# Nanobody substitutions against a phage protein

A glutamate in a loop of this phage protein sits at the centre of the binding site, touched by all three complementarity-determining regions (CDRs) of the starting nanobody. Around it lie other acidic loop residues and a short stretch of strand.

Target sequence: MKHKLLKIANDLNTLIIYSKENVECSFETGVCEDEVILFFHHYSDEYNTEVKNILFAEYHTSEALHDKFELAKKVIKGECLIDE

Starting nanobody: QVQLVESGGGLVQAGGSLRLSCAASGRISSKHNKGWFRQAPGKEREFVAAIIMRRGRTYYADSVKGRFTISRDNAKNTVYLQMNSLKPEDTAVYYCAARKPGVLGREQPESYSYWGQGTQVTVSS

A model of the two together, with the target as the first chain:
Amino acid sequence: MKHKLLKIANDLNTLIIYSKENVECSFETGVCEDEVILFFHHYSDEYNTEVKNILFAEYHTSEALHDKFELAKKVIKGECLIDE
Amino acid sequence: QVQLVESGGGLVQAGGSLRLSCAASGRISSKHNKGWFRQAPGKEREFVAAIIMRRGRTYYADSVKGRFTISRDNAKNTVYLQMNSLKPEDTAVYYCAARKPGVLGREQPESYSYWGQGTQVTVSS
Repeated sequence: MKHKLLKIANDLNTLIIYSKENVECSFETGVCEDEVILFFHHYSDEYNTEVKNILFAEYHTSEALHDKFELAKKVIKGECLIDE
Repeated sequence: QVQLVESGGGLVQAGGSLRLSCAASGRISSKHNKGWFRQAPGKEREFVAAIIMRRGRTYYADSVKGRFTISRDNAKNTVYLQMNSLKPEDTAVYYCAARKPGVLGREQPESYSYWGQGTQVTVSS
């Protein structure tokens, strides 16, 4: 599971760094009680909170991690918002 | 093909009013934030007004605040620019523009991915 999370983090960080879109994102890696947690943040005044997050955790299924990863990719590309 | 089509430009005397329309089609929808820009001959394209479509928040260049109003009609996939108390300095080609969801830079032309062909506004003294 940790290897899948590491690949997700590296792939998303690569997309963020080389993005041609003016999309404000950040990515956090945390460890809590020997579990890896990843946070993808997207900042926009389109959100009432001005930020939304996608959480990737070791307790997520591989299918859920894939769906979350595909959503994050679309957000970085300017194709949708997190809540849409 | 992605398309924005401006209309409503023309010749008007100083102090008059015009209403510009921008009809969006194709992949451009109410999810794309919209802006109006203008360019006078020999000058750079400048920001006029913007709307955050999800929240309905509006932003204006200082030179047009209180005189211009941006609005939307989501059912028609159209945004408007109501221009009141027009001055000769407002003479320009006016462009409608759209940016992708979540993309920042509401006042920067380079942040907008989709542009109309423009409509001429001429304000005579």

All structures and binding effects here are predicted by computation, and none is measured. Residues are numbered sequentially along each chain, without an antibody numbering scheme. Each candidate is compared with its parent, the best design up to that point.

## Gly105→Leu

The binder's Gly105, in CDR3, only grazes the target's Asn22. What does a leucine do here?

Result: Predicted affinity is much lower, and the candidate has no reliable docked position. The loop may need glycine's small size or its freedom to adopt unusual backbone angles. Gly105 stays.

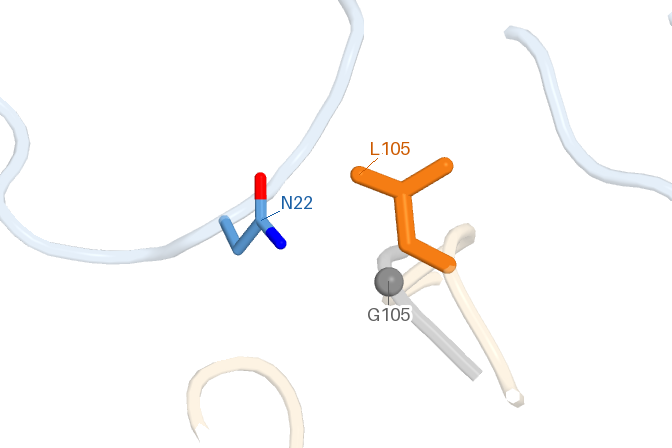
Gly105→Leu beside target Asn22, with the old side chain gray, the new one orange and target residues blue. Each close-up shows one of several predicted models, with close polar atoms joined by dashes; the text counts only contacts that most of the models share.

## Arg55→Asn and Leu104→Arg

In CDR2, Arg55 rests against the target's Glu46 and hydrogen-bonds to Asn48 and the Asp45 backbone. In CDR3, Leu104 hydrogen-bonds to target Asn22 through its backbone and leans on Glu24. How does the pair of substitutions fare?

Result: The candidate has higher predicted affinity and becomes the parent. Arg104 keeps leucine's contacts and adds a salt bridge to Glu24, while Asn55 only brushes Asp45 and binder Pro101 loses touch with target Leu81. A positive charge plausibly suits this acidic surface, but neither substitution can be credited alone.

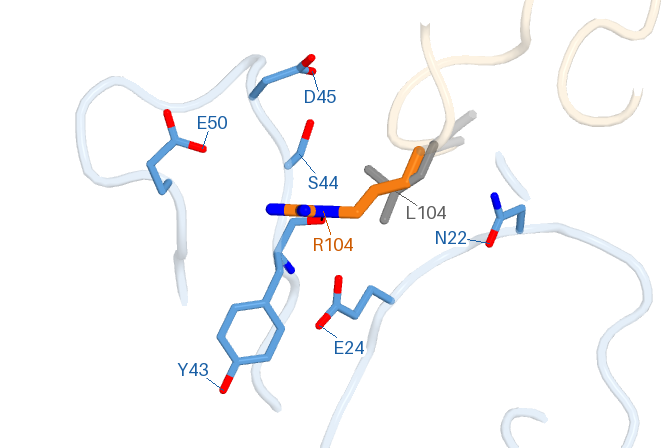
Leu104→Arg, with target residues including Asn22, Glu24 and Asp45.

## Gly102→Arg

The backbone of CDR3's Gly102 hydrogen-bonds to the target's His42 and Glu46. What follows from giving it a long, positive side chain?

Result: Predicted affinity is lower, so the parent stands. Arg102 reaches target Glu79 and Cys80 and forms a salt bridge with Glu84, but the His42 bond disappears. Binder Asn33 also loses its hydrogen bond to Glu46, and binder Lys100 parts from Glu21. Making room for arginine probably displaces the loop.

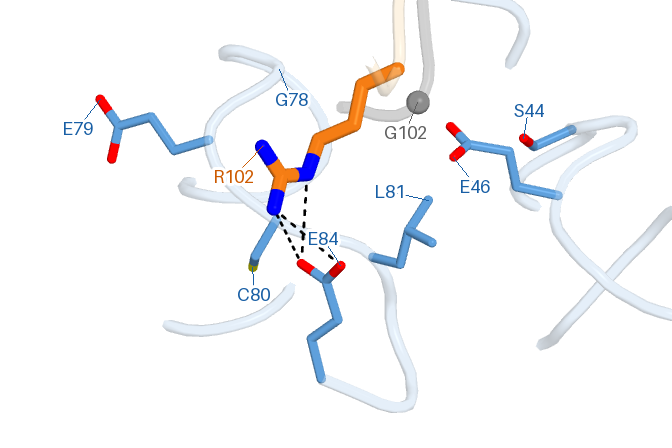
Gly102→Arg, with target residues including Glu46, Glu79, Cys80 and Glu84.

## Lys34→Arg

Lys34, in the binder's CDR1, has no lasting contact with the target. Does exchanging one positive residue for another matter?

Result: It gives higher predicted affinity, and Arg34 is carried forward. The arginine makes no lasting contact either, but binder Arg57 gains a hydrogen bond to the backbone of target Asp45, and binder Tyr59 also bonds to Asp45. The effect seems indirect, perhaps through the positioning of CDR2.

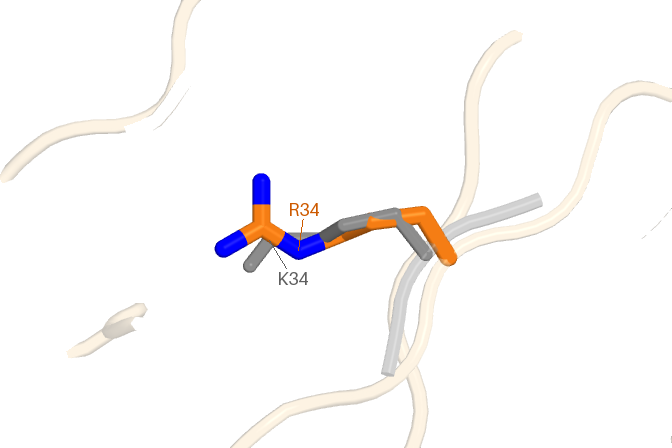
Lys34→Arg, with no target residue near enough to be drawn.

## Val103→Ala

CDR3's Val103 lies against the target's Asn22. What happens when its side chain shrinks to a methyl group?

Result: Predicted affinity is far lower, with no dependable binding arrangement. Valine's branched side chain may fill space beside Asn22 or brace the loop in a way alanine cannot. The parent keeps Val103.

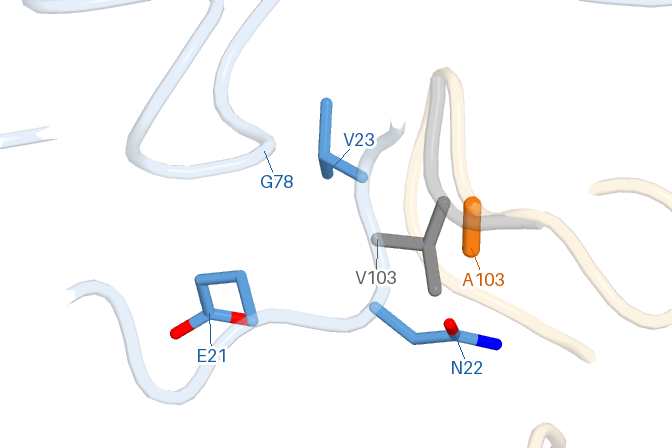
Val103→Ala near target Glu21, Asn22, Val23 and Gly78.

## Arg104→His

The binder's Arg104 touches target Asn22, bonds to it through the backbone and forms a salt bridge with Glu24. How does histidine compare?

Result: With histidine, predicted affinity is lower, and Arg104 remains. His104 holds on to Asn22 but no longer reaches Glu24. Farther away, binder Asn55 and Tyr59 lose hydrogen bonds to target Asp45. The ring may seat the binder differently, so the missing salt bridge need not be the cause.

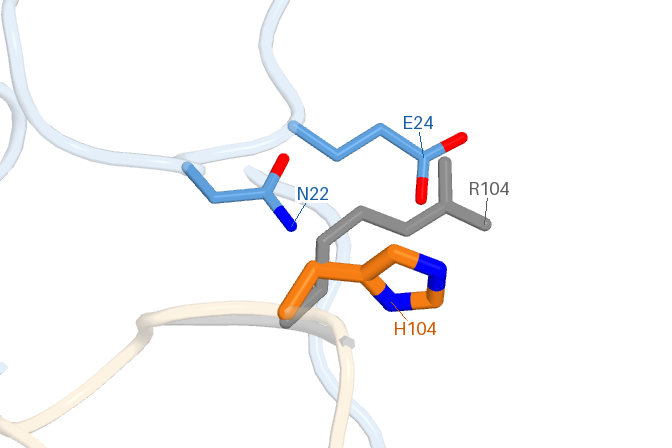
Arg104→His beside target Asn22 and Glu24.

## Gly102→Pro

Binder Gly102 still bonds to target His42 and Glu46 through its backbone. What is the effect of a rigid proline?

Result: The candidate is set aside, with much lower predicted affinity and no trustworthy placement on the target. Proline adds bulk, restricts the backbone and has no amide hydrogen to donate, any of which could disrupt this close approach.

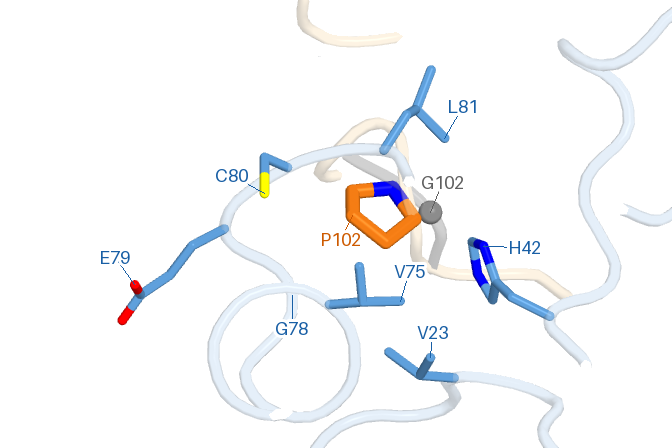
Gly102→Pro, with target residues including His42, Val75, Gly78 and Cys80.

## Pro101→Ala

Pro101 of CDR3 nestles against the target's Glu79 and Cys80. How does a smaller, more flexible residue perform?

Result: Predicted affinity comes out lower, and Pro101 is retained. Ala101 keeps the Cys80 contact and gains a backbone hydrogen bond with Gly78, but leaves Glu79. The new bond apparently does not repay the loss of the ring's surface and stiffness.

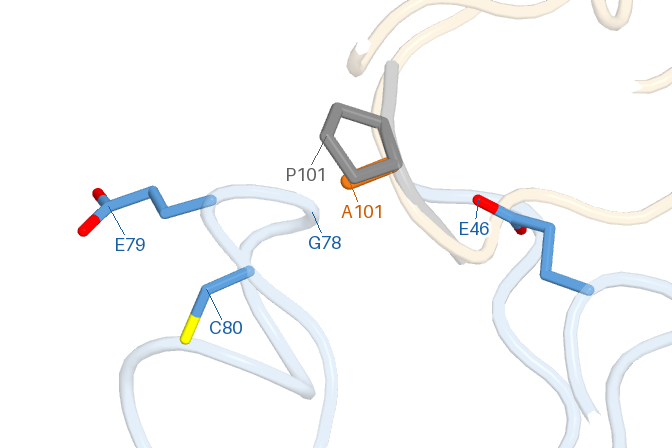
Pro101→Ala near target Glu46, Gly78, Glu79 and Cys80.

## Gly102→Ser

Binder Gly102 meets target His42 and Glu46 with backbone atoms alone. What does a small polar side chain change?

Result: The serine candidate has lower predicted affinity, so glycine stays. Ser102 keeps the His42 bond and adds bonds to the backbones of target Val75, Gly78 and Cys80, but gives up Glu46. Binder Asn33, Ile52 and Asn55 also lose contacts with Asp45 or Glu46. Even this small side chain seems to shift the binder away from the acidic pair.

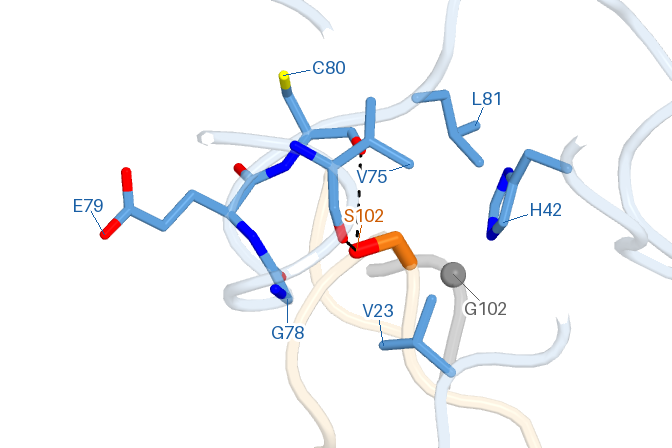
Gly102→Ser, with target residues including His42, Val75, Gly78 and Cys80.

## Asn33→Leu

Asn33, in CDR1, touches the target's Glu46 and hydrogen-bonds to it. What comes of a nonpolar residue of similar size?

Result: Predicted affinity is higher, making this the new parent. Leu33 hardly meets Glu46, but binder Arg99 now forms salt bridges with Asp45 and Glu46, and Pro101 gains contact with target Gly78. In exchange, binder Ile52 and Asn55 let go of Asp45, and Arg57 loses a salt bridge to target Glu50. Removing asparagine may free Glu46 for a charged partner.

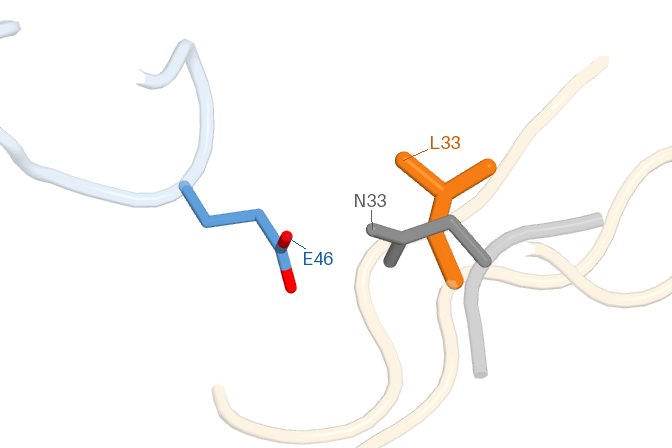
Asn33→Leu beside target Glu46.

## Tyr59→Arg

In this parent, CDR2's Tyr59 makes only glancing contact with the target's Asp45. How does an arginine fare near that negative charge?

Result: Lower predicted affinity leaves the parent unchanged. Arg59 finds no steady partner on the target, and binder Arg104 loses its packing against Asn22. A nearby opposite charge does not guarantee a salt bridge, and tyrosine may help support the binder's own structure.

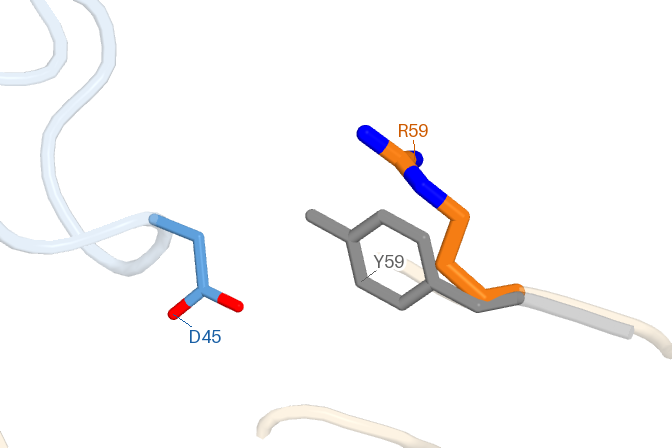
Tyr59→Arg near target Asp45.

## Arg104→Thr

Binder Arg104 lies along target Asn22 and Glu24, with a backbone bond to the former and a salt bridge to the latter. What does a short, uncharged threonine do?

Result: Predicted affinity is about the same, and the parent keeps arginine. Thr104 loses Glu24 but preserves the Asn22 contacts and adds a further hydrogen bond from its backbone to that residue. The salt bridge therefore looks dispensable in this parent.

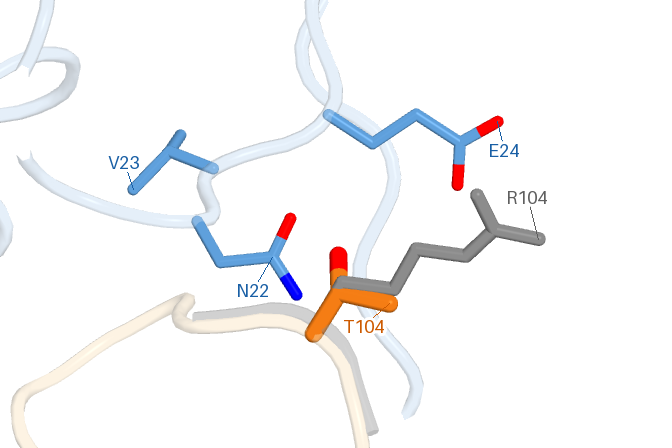
Arg104→Thr beside target Asn22, Val23 and Glu24.

## Tyr59→His

The binder's Tyr59 just skims target Asp45. How does a smaller aromatic ring compare?

Result: Here predicted affinity is lower, so Tyr59 stays. His59 has no persistent target contact, although binder Arg57 gains a hydrogen bond to target Asn48. Both replacements lose the faint touch on Asp45, but that hardly explains the outcomes.

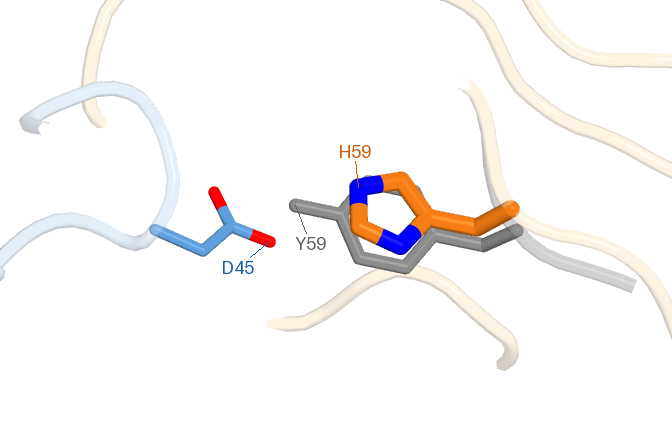
Tyr59→His near target Asp45.

## Pro101→Leu and Gly102→Tyr

Binder Pro101 now rests on target Gly78, Glu79 and Cys80, while Gly102 bonds to His42 and Glu46. What happens when both become larger?

Result: Predicted affinity is far lower, no credible complex emerges, and neither substitution is kept. Crowding is a likely cause and fits the other changes at 102, though the separate effects cannot be told apart.

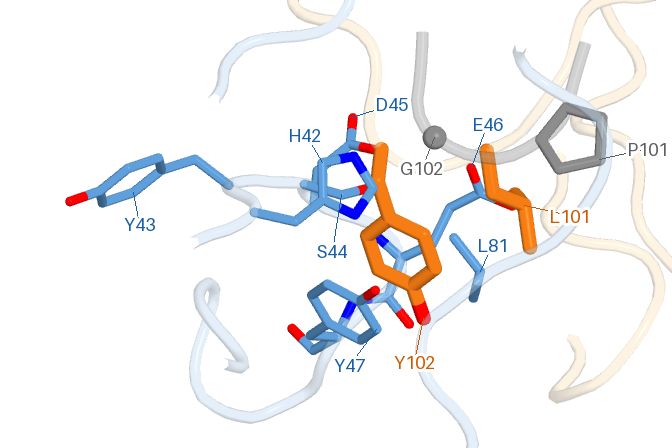
Pro101→Leu and Gly102→Tyr overlaid on the parent's pose, with target residues including His42, Asp45, Glu46 and Leu81.

## Arg104→Pro

Binder Arg104 pairs its backbone with that of target Asn22 and its charge with Glu24. What does proline make of this position?

Result: The candidate shows lower predicted affinity and is dropped. Pro104 touches Asn22, Val23 and Glu24 but forms neither the backbone bond nor the salt bridge, and binder Val103 loses contact with Asn22. Since threonine manages without the salt bridge, proline's missing amide hydrogen is the likelier cause.

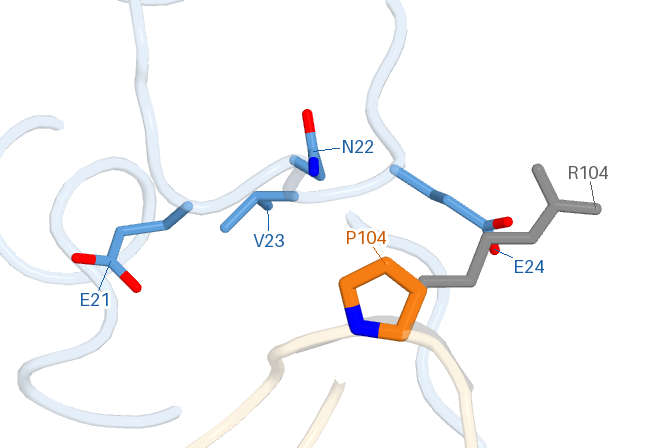
Arg104→Pro near target Glu21, Asn22, Val23 and Glu24.

## Arg99→Gly

CDR3's Arg99 forms salt bridges with the target's Asp45 and Glu46. What follows from removing its side chain?

Result: Without it, predicted affinity is much lower and the binder's position becomes uncertain. Glycine offers the acidic pair no counter-charge and probably loosens CDR3 as well. Arg99 stays.

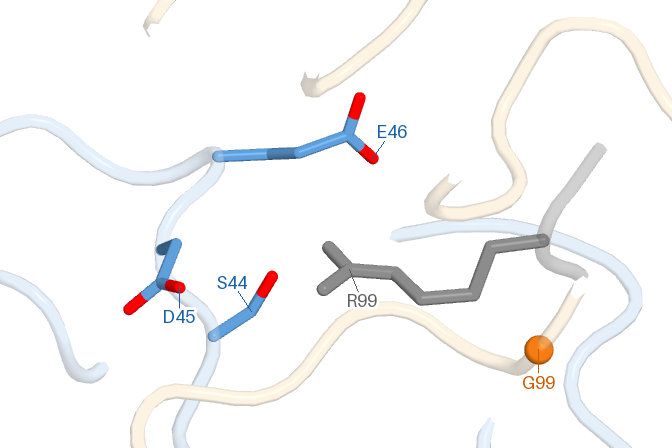
Arg99→Gly near target Ser44, Asp45 and Glu46.

## What the target wants from a binder

The best design carries Asn33→Leu, Lys34→Arg, Arg55→Asn and Leu104→Arg. Its predicted affinity is far higher than that of the starting nanobody, and its interface is modelled with moderate confidence.

Final nanobody: QVQLVESGGGLVQAGGSLRLSCAASGRISSKHLRGWFRQAPGKEREFVAAIIMRNGRTYYADSVKGRFTISRDNAKNTVYLQMNSLKPEDTAVYYCAARKPGVRGREQPESYSYWGQGTQVTVSS

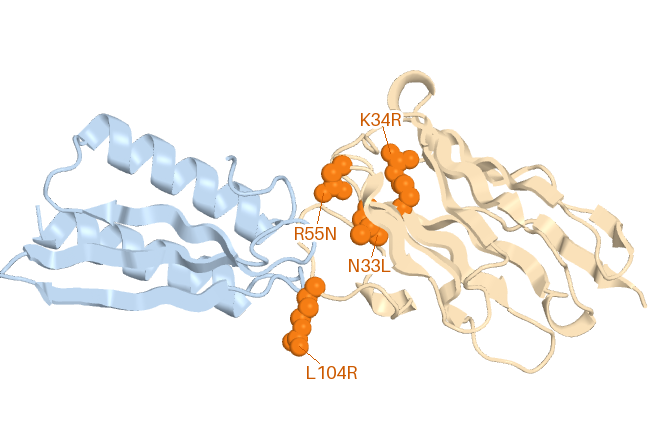
The final complex, with the target pale blue, the binder pale orange and the side chains that differ from the start as orange spheres.

The predictions favor positive side chains placed where they can reach the target's acidic loops. Binder Arg99 engages Asp45 and Glu46, Arg54 joins it at Glu46, Arg106 pairs with Asp45, and Lys100 pairs with Glu21. Of these, only Arg99 is tested by substitution. Outside CDR3, Ile52 rests against Glu46, while Leu33, Arg34 and Tyr59 are favored despite little direct contact.

CDR3 carries most of the interface, and its shape appears to matter as much as its charge. The predictions favor proline at 101 against target residues 78 to 80, glycine at 102 for backbone bonds to His42 and Glu46, valine at 103 against Asn22, and glycine over leucine at 105. Position 104 seems to need a backbone free to bond with Asn22, though that alone is not enough: arginine and threonine serve about equally, and histidine less well.

The changes to avoid, on these predictions, are adding a side chain at 102 or bulk at 105, trimming 99, 101 or 103, putting proline at 104, and introducing arginine merely because an acidic residue is nearby.